The target is the ferrous iron transporter FeoA-like domain-containing protein from Petrotoga.

Target sequence: MYLIELHNGDKAIVKRINGGTNLTRRLLQMGVIPGVEIKVIRNNKYGPMILEIFGNKVMIGRGMASAIEVG

Starting antibody Fv, numbered sequentially along each chain: VH: QVHLVQSGSELKKPGASVKVSCKASGYDFTDEPVKWVRQAPGQGLEWMGWILTNIGFPAYAQGFTGRFVFSLDTSVDTAFLEISSLKTEDTGIYYCATILISDSSSSSSSPSYSEVWGRGTLVTVSS VL: QSVLTQPPSASGTPGQSVNISCSGSSSVGLSQGVYWYQQLPGTAPKLLIYRSDARPSGVPDRFSGSKSDTSASLAISGLRSEDEADYYCATLDRSLMAELFGGGTKLTVL

Modelled complex:
């Protein structure tokens, strides 16, 4: 299941990042790390998503978000 | 059934190198990272870092960014830890572990989380 | 280095309950919860509790976890002699991209 499929208020655990080294490094630096819980604050199915990661709100574009596999 | 099988004990002299293996079975090796944890004799657990098995991307804890190298051979579902220029303070048990995250369906159930650990590899460095 | 503080030891008698505490610091929050590991003598660590209060499949419910704002606790009810082990808390830290272990608590069952 991918992060972009989740709805506002949903929680999930990062399973895998499906991308190259540069994309993966950027996501890791944002706190998108396998085993970390993410809460979806906003997903309007268009435009950037807003996530809560480690207690902080993080904005992520849909291109990057589409690479995040969750469980 | 998920297993991580580690290579056997090693006895080395200072200045040598060692390569510890961690062979995975029972799951898709590229689905989950492998983490490495050290335990010196009589001491606590010390996280060394991890490697993303889908792209071979390692991350090292502070203090493990030099002589320690994580690597993979995905053809045999195996992770490796190599320690170069061994010192006596490298003596300890080295564990590999992986996390297992099951997919939640669209139901309200939370994803299940578990960990599988190898039995550890004792590396003894003495002159 | 442990930025998670645990008591170095704890003790109890068979059938008793014990709590083992784990405290974070101002620089390491517990927003990802606390993980608890049991290490029996001569064996690998085993995950007992994840995200402060959840149990992996196969872990008995006499092991339970709780969390407050800055600390977590592992509770073991119905103590048995086989519970004599080292217990470690851990948490995930964004700035280090790391799992951080506490110093461990040696539980003695007398």
């Amino acid at each position: 299941m991918y992060l972009i499929e989740l709805h506002n208020g949903d929680k999930a655990i990062v399973k895998r990042i499906n991308g190259g080294t540069n994309l993966t490094r950027r996501l890791l630096q944002m706190g998108v790390i396998p085993g970390v819980e993410i809460k979806v604050i906003r997903n309007n199915k268009y435009g950037p998503m807003i996530l809560e990661i480690f207690g902080n709100k993080v904005m992520i574009g849909r291109g990057m978000a589409s690479a995040i596999e969750v469980g | 059934q998920v297993h991580l099988v580690q290579s056997g004990s090693e006895l080395k002299k200072p200045g040598a190198s060692v390569k510890v293996s961690c062979k995975a079975s029972g799951y898709d090796f590229t689905d989950e990272p492998v983490k490495w944890v050290r335990q010196a004799p009589g001491q606590g657990l010390e996280w060394m870092g991890w490697i993303l098995t889908n792209i071979g991307f390692p991350a090292y804890a502070q203090g493990f960014t030099g002589r320690f190298v994580f690597s993979l051979d995905t053809s045999v579902d195996t992770a490796f830890l190599e320690i170069s220029s061994l010192k006596t303070e490298d003596t300890g048990i080295y564990y590999c572990a992986t996390i297992l995250i099951s997919d939640s369906s669209s139901s309200s159930s939370s994803p299940s989380y578990s960990e599988v650990w190898g039995r550890g590899t004792l590396v003894t460095v003495s002159s | 280095q442990s930025v998670l503080t645990q008591p170095p030891s704890a003790s109890g008698t068979p059938g008793q309950s014990v709590n083992i505490s784990c405290s974070g610091s101002s620089s390491v929050g517990l927003s990802q919860g606390v993980y608890w590991y049991q290490q029996l003598p001569g064996t690998a660590p085993k995950l007992l509790i994840y995200r402060s209060d959840a149990r992996p499949s196969g872990v008995p419910d006499r092991f339970s976890g709780s969390k407050s704002d800055t600390s977590a606790s592992l509770a073991i009810s119905g103590l048995r002699s086989e519970d004599e082990a080292d217990y470690y808390c851990a948490t995930l830290d964004r700035s280090l991209m790391a799992e951080l272990f506490g110093g461990g608590t040696k539980l003695t069952v007398l």

Every structure here, and every gain, loss or tie, comes from computation rather than measurement.

## Round 1

Q: What follows from changing heavy aspartate 31 to glutamate and heavy serine 102 to tyrosine?

A: The pair is predicted to be neutral, so the starting design remains the baseline. The longer Glu31 trades a salt bridge with target Arg16 for one with Lys15, but nears the like-charged Glu69. Heavy Asp28 and Thr30 engage Arg16 instead, so the rearrangements may cancel. Position 102 only grazes the target either way.

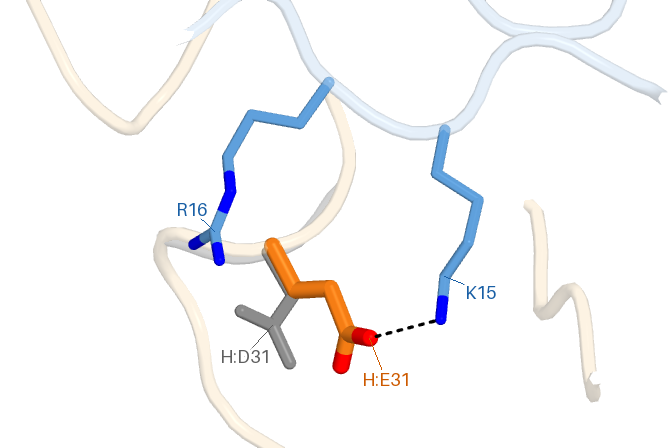
Heavy aspartate 31 to glutamate beside target Lys15 and Arg16, with the old side chain gray, the new one orange and the target blue. Only one of the repeated predictions is pictured each time, with dashes for its possible hydrogen bonds; only those that persist from model to model count as bonds in the text.

## Round 2

Q: How does light leucine 92 to tyrosine fare?

A: It is predicted to be harmless but no improvement, and the baseline stays. Leu92, in CDR-L3, rests against target Val36 and Phe54. The larger ring keeps both and reaches Gly35, to no evident benefit.

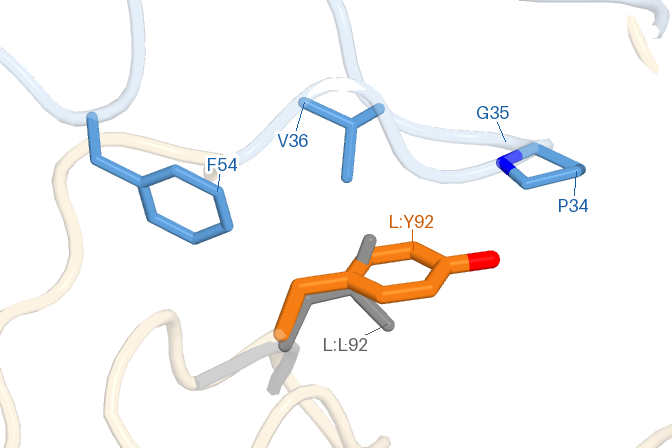
Light leucine 92 to tyrosine, with target Pro34, Gly35, Val36 and Phe54.

## Round 3

Q: What about heavy leucine 52 to phenylalanine with heavy isoleucine 99 to leucine?

A: Together they are predicted to destabilize the complex and are dropped. Both positions still touch target Pro34, and Phe52 adds Leu28. Light Tyr35 gains a hydrogen bond to the target's Gly35 backbone, while light Gln32 stops packing against Glu37. These mixed changes do not clearly explain the decline.

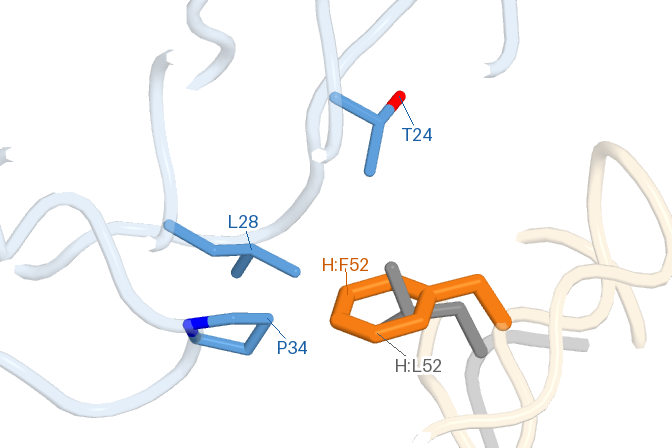
Heavy leucine 52 to phenylalanine, with target Thr24, Leu28 and Pro34.

## Round 4

Q: What is the effect of light leucine 92 to proline?

A: Computed binding is about the same, leaving the baseline in place. Proline retains target Phe54 but loses Val36, while light Arg94 gains a hydrogen bond to the target's Met30 backbone. Position 92 appears tolerant of quite different shapes.

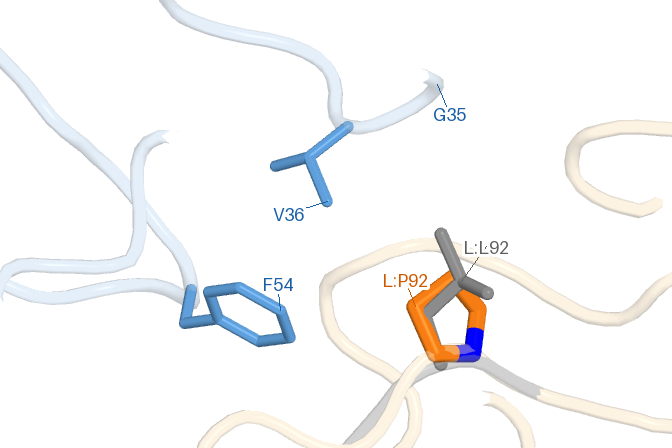
Light leucine 92 to proline, with target Gly35, Val36 and Phe54.

## Round 5

Q: Suppose light serine 31 goes to tyrosine and light arginine 94 to leucine?

A: This combination is computed to be unfavorable and is not kept. Tyr31 extends from target Phe54 to Gly55. Leu94 still meets Phe54 but cannot make arginine's hydrogen bond to the Gln29 backbone. The lost bond or the added bulk at 31 could be responsible.

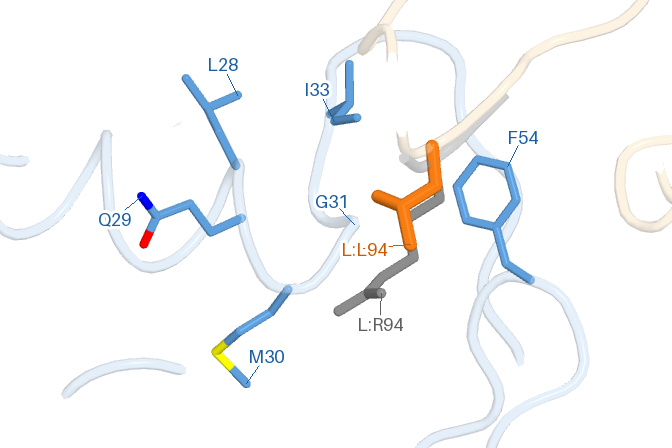
Light arginine 94 to leucine, with target Leu28 through Gly31, Ile33 and Phe54.

## Round 6

Q: What comes of heavy isoleucine 99 to phenylalanine plus light glycine 29 to asparagine?

A: The variant is predicted to bind more tightly and becomes the baseline. In CDR-H3, Ile99 touched only target Pro34, whereas the broader ring also covers Lys15 and Gly35. In CDR-L1, Gly29 had no lasting contact, but asparagine hydrogen-bonds to the target's Phe54 backbone. Heavy Glu32 also gains a salt bridge with target Lys15. These additions seem to outweigh some lost CDR-H2 packing, though neither replacement can be credited alone.

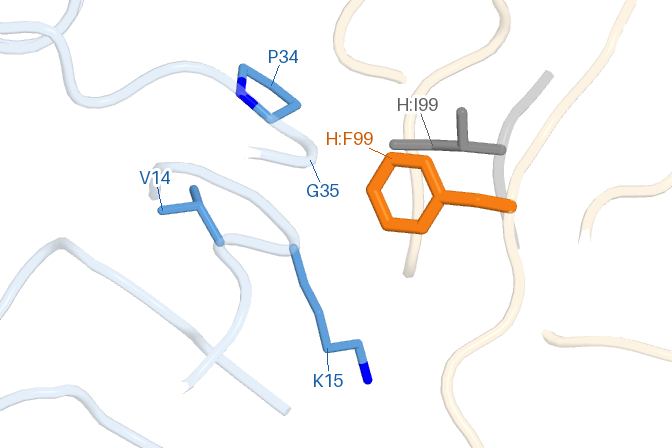
Heavy isoleucine 99 to phenylalanine, with target Val14, Lys15, Pro34 and Gly35.

## Round 7

Q: How does the complex respond to light serine 31 to threonine and light aspartate 93 to proline?

A: It is predicted to be strongly destabilized, so both are discarded. Locally little changes: position 31 still lies against target Phe54, and 93 only brushes it. Farther away, heavy Glu32 loses its salt bridge to target Lys15, and heavy Phe99 its packing there. Proline's rigid backbone or threonine's branching may shift the fit.

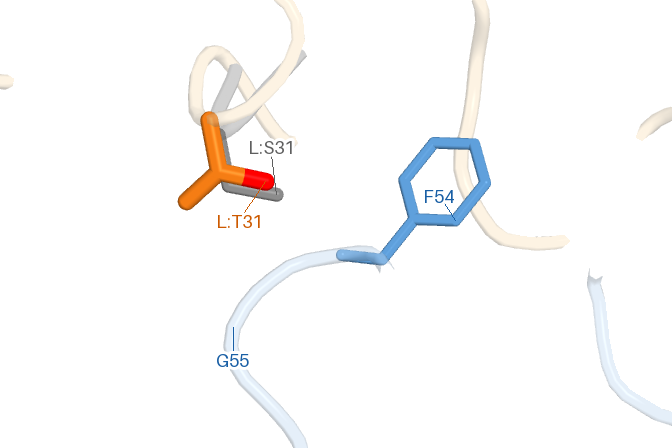
Light serine 31 to threonine, with target Phe54 and Gly55.

## Round 8

Q: What do heavy isoleucine 101 to threonine and light glutamine 32 to phenylalanine do?

A: They are predicted to be harmful, and the baseline holds. The smaller Thr101 keeps target Ile13 and Gly71 but loses Lys15. Gln32 packed against target Val36, Glu37 and Phe54 and hydrogen-bonded to the Glu37 backbone; phenylalanine retains only Phe54. Light Asn29 also loses its hydrogen bond. Either replacement could contribute.

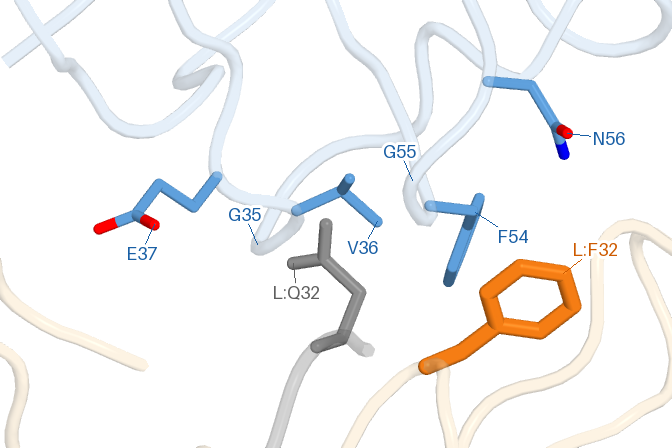
Light glutamine 32 to phenylalanine, with target Gly35 through Glu37 and Phe54 through Asn56.

## Round 9

Q: What results from heavy glutamate 32 to tyrosine with light arginine 94 to methionine?

A: The pair is predicted to stabilize the complex and is carried forward. Tyr32 gives up the salt bridge to target Lys15 but still packs against it. Arg94 by now touched only target Phe54, while methionine also reaches Met30 and Gly31. A flexible, nonpolar side chain plausibly suits that patch, although the two effects are not separated.

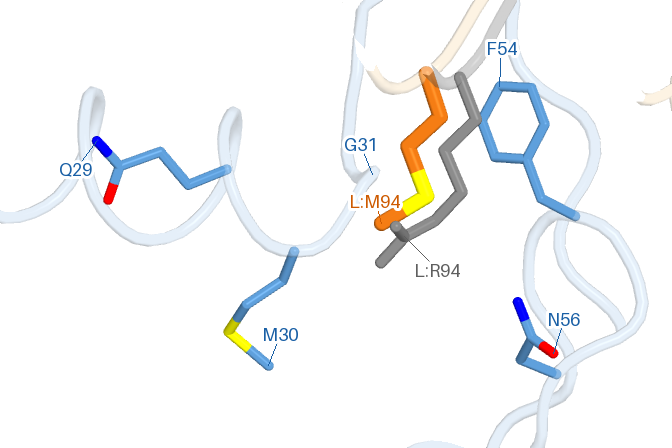
Light arginine 94 to methionine, with target Gln29, Met30, Gly31, Phe54 and Asn56.

## Round 10

Q: What if light serine 31 goes to tryptophan and light arginine 51 to asparagine?

A: The design is predicted to bind much more weakly and is set aside. In the baseline, Ser31 hydrogen-bonds to the backbone of target Phe54 and Gly55; tryptophan loses this and scarcely reaches Phe54. In CDR-L2, the short, neutral Asn51 forfeits arginine's salt bridge with target Glu37. Both losses may matter.

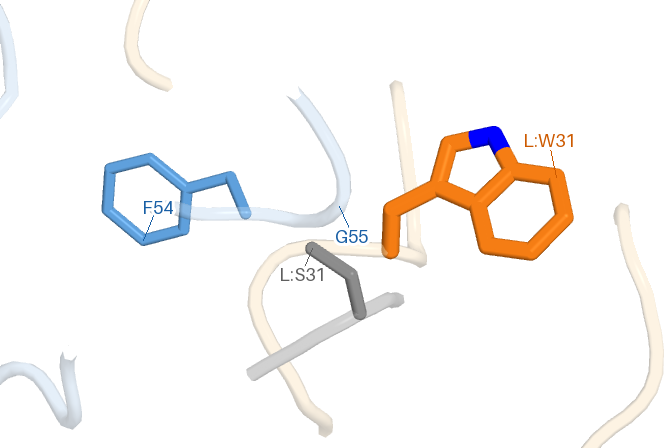
Light serine 31 to tryptophan, with target Phe54 and Gly55.

## Round 11

Q: Where does heavy asparagine 54 to isoleucine lead?

A: It is computed to be highly unfavorable, and asparagine stays. Both side chains lie against target Arg16, but only the amide can hydrogen-bond to the Ile17 backbone. This lone replacement suggests that CDR-H2 needs a polar partner for that backbone.

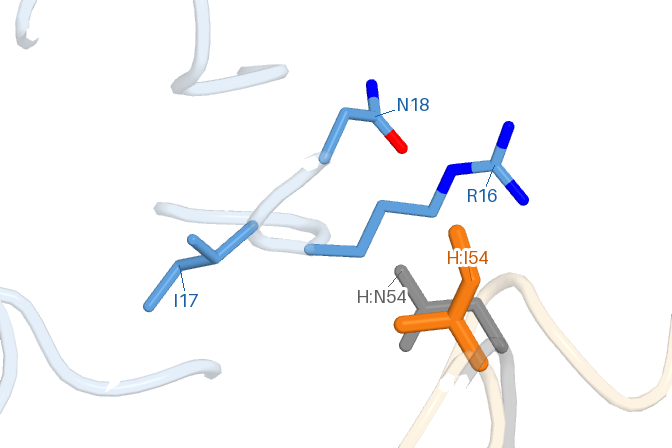
Heavy asparagine 54 to isoleucine, with target Arg16, Ile17 and Asn18.

## Round 12

Q: How do heavy tyrosine 32 to phenylalanine and light methionine 94 to threonine compare with the baseline?

A: They are predicted to be very harmful and are not adopted. Phe32 packs against target Lys15 as tyrosine did. The short Thr94 keeps target Phe54 but loses Met30 and Gly31, and light Met97 loses Ile33. The contacts point toward position 94, though a role for the tyrosine hydroxyl cannot be excluded.

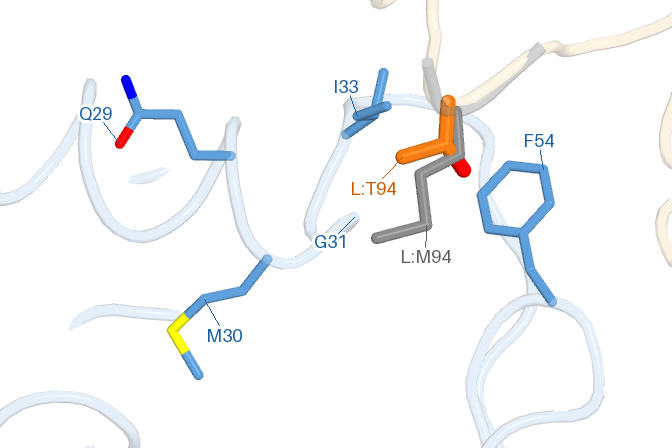
Light methionine 94 to threonine, with target Gln29, Met30, Gly31, Ile33 and Phe54.

## Round 13

Q: What happens with light arginine 51 to valine?

A: The replacement is predicted to destabilize the complex severely and is dropped. No reliable binding arrangement emerges, so new contacts cannot be described. Valine lacks the length and charge to pair with target Glu37, which, as in round 10, suggests that this salt bridge is an anchor.

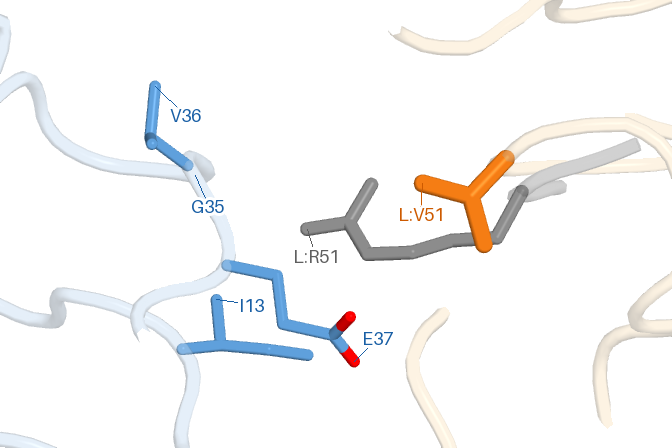
Light arginine 51 to valine, laid onto the baseline's pose, with target Ile13, Gly35, Val36 and Glu37.

## Round 14

Q: What does light glutamine 32 to tryptophan bring?

A: Weaker binding is predicted, so glutamine remains. Like phenylalanine earlier, tryptophan keeps only target Phe54, losing Val36, Glu37 and the backbone hydrogen bond. Light Asn29 and Ser31 also lose their bonds to the target's Phe54 backbone, suggesting that the ring unsettles CDR-L1.

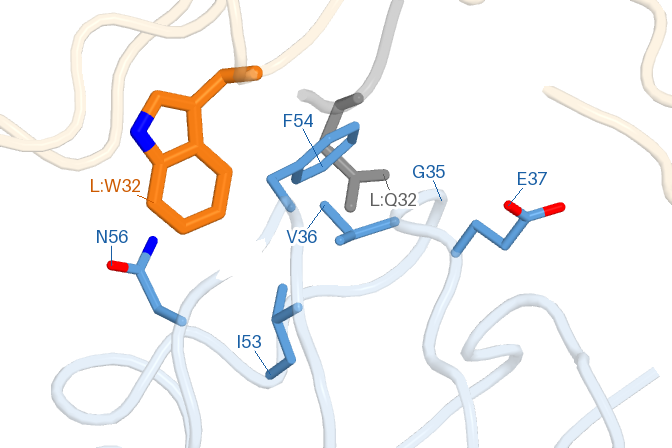
Light glutamine 32 to tryptophan, with target Gly35 through Glu37, Ile53, Phe54 and Asn56.

## Round 15

Q: How does light alanine 98 to glycine turn out?

A: It is predicted to be helpful and joins the baseline. Ala98 had no persistent target contact, and glycine merely brushes Ile33, so direct contact explains little. Neighboring light Met97 trades target Ile33 for Gln29, and heavy Asp31 no longer sits near the like-charged target Glu69. Glycine's backbone freedom may let CDR-L3 settle better.

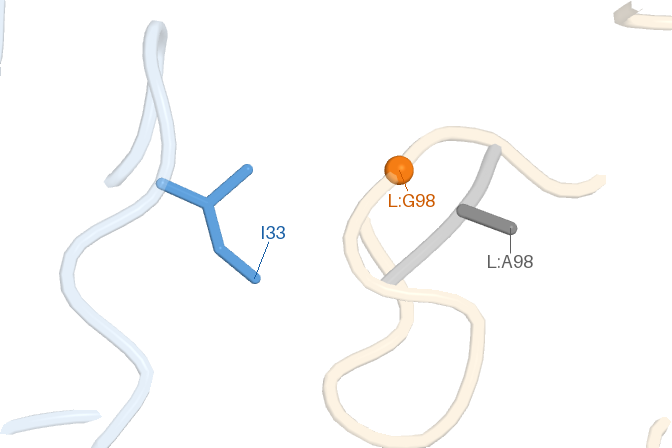
Light alanine 98 to glycine, with target Ile33.

## Round 16

Q: What is the outcome of light glutamine 32 to lysine?

A: The change is computed to be unfavorable and is left behind. Lysine forms a salt bridge with target Glu52 and touches Phe54 and Gly55, but abandons Val36 and Glu37. Light Ser31 again loses its bond to target Phe54. The new charge pair apparently cannot make up for glutamine's hold on the strand.

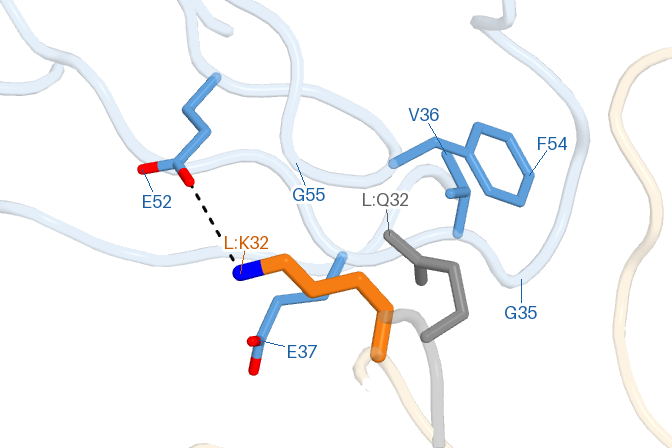
Light glutamine 32 to lysine, with target Gly35 through Glu37, Glu52, Phe54 and Gly55.

## Round 17

Q: What does light leucine 92 to tyrosine do in the current baseline?

A: It is again predicted to be neutral, and leucine is retained. Both side chains now cover target Gly35, Val36 and Phe54, so the ring has little to add.

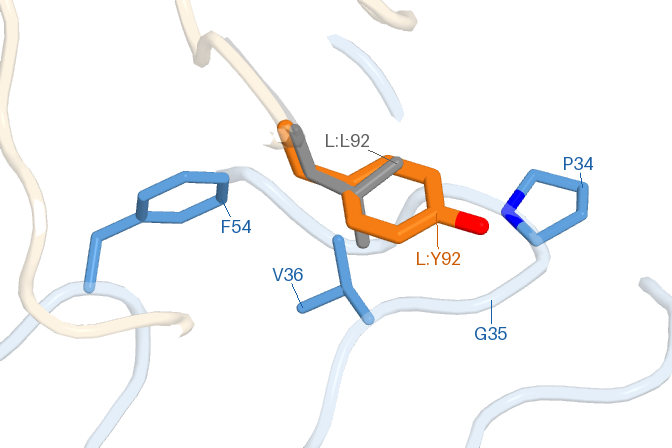
Light leucine 92 to tyrosine, with target Pro34, Gly35, Val36 and Phe54.

## Round 18

Q: What about heavy tyrosine 113 to lysine alongside light aspartate 93 to tyrosine?

A: This variant is predicted to bind more weakly, so the baseline stands. Tyr113 only skimmed target Ile13, whereas lysine packs against it and hydrogen-bonds to the Gly35 backbone. Position 93 stays marginal, and light Asn29 stops packing against target Phe54. The contacts leave the decline largely unexplained.

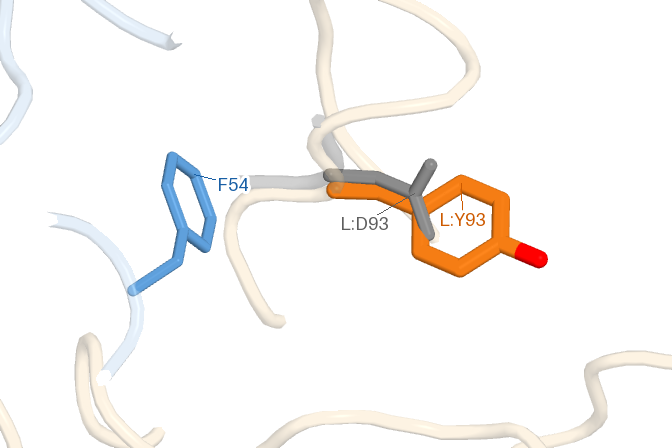
Light aspartate 93 to tyrosine, with target Phe54.

## The resulting design

The best design is the baseline from round 15. It carries heavy Tyr32 and Phe99 and light Asn29, Met94 and Gly98, has a confidently modelled interface, and is predicted to bind far more tightly than the start.

Final sequence: VH: QVHLVQSGSELKKPGASVKVSCKASGYDFTDYPVKWVRQAPGQGLEWMGWILTNIGFPAYAQGFTGRFVFSLDTSVDTAFLEISSLKTEDTGIYYCATFLISDSSSSSSSPSYSEVWGRGTLVTVSS VL: QSVLTQPPSASGTPGQSVNISCSGSSSVNLSQGVYWYQQLPGTAPKLLIYRSDARPSGVPDRFSGSKSDTSASLAISGLRSEDEADYYCATLDMSLMGELFGGGTKLTVL

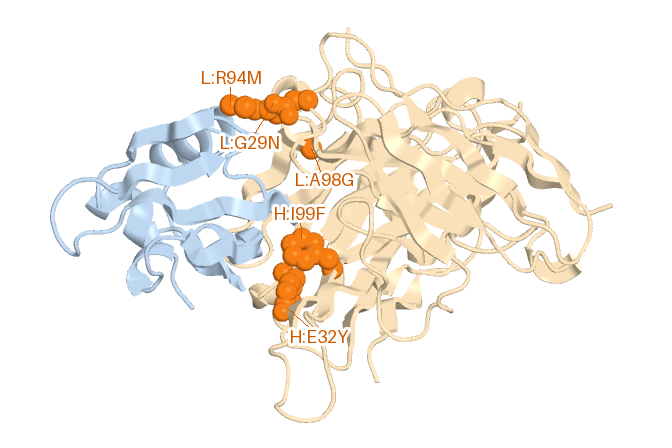
The final complex, with the target pale blue, the binder pale orange and side chains that differ from the start as orange spheres.

## What this target wants

The predictions favor precise polar anchors: heavy Asn54 at the target's Ile17 backbone, light Arg51 paired with target Glu37, and light Gln32 bonded to the Glu37 backbone. Each fared worse when replaced alone. Paired rounds also support small hydrogen-bonding side chains at light 29 and 31, facing the target's Phe54 loop.

Around these anchors, the favored design has aromatic rings at heavy 32 and 99 against target Lys15, the latter also covering Pro34, and a long, flexible, nonpolar side chain at light 94 beside target Met30 and Gly31. Glycine is preferred to alanine at light 98, while light 92 accepts leucine, tyrosine or proline. Heavy Asp31, paired with target Arg16, and heavy Trp50 and Phe57, against target Leu28, also line the interface, though their importance was not isolated.

The predictions argue against nonpolar replacements for the anchors, against rings or lysine at light 32 and, less certainly, against enlarging light 31, shortening light 94 or altering light Asp93. An added contact is unlikely to help if it costs an established bond to the target's backbone.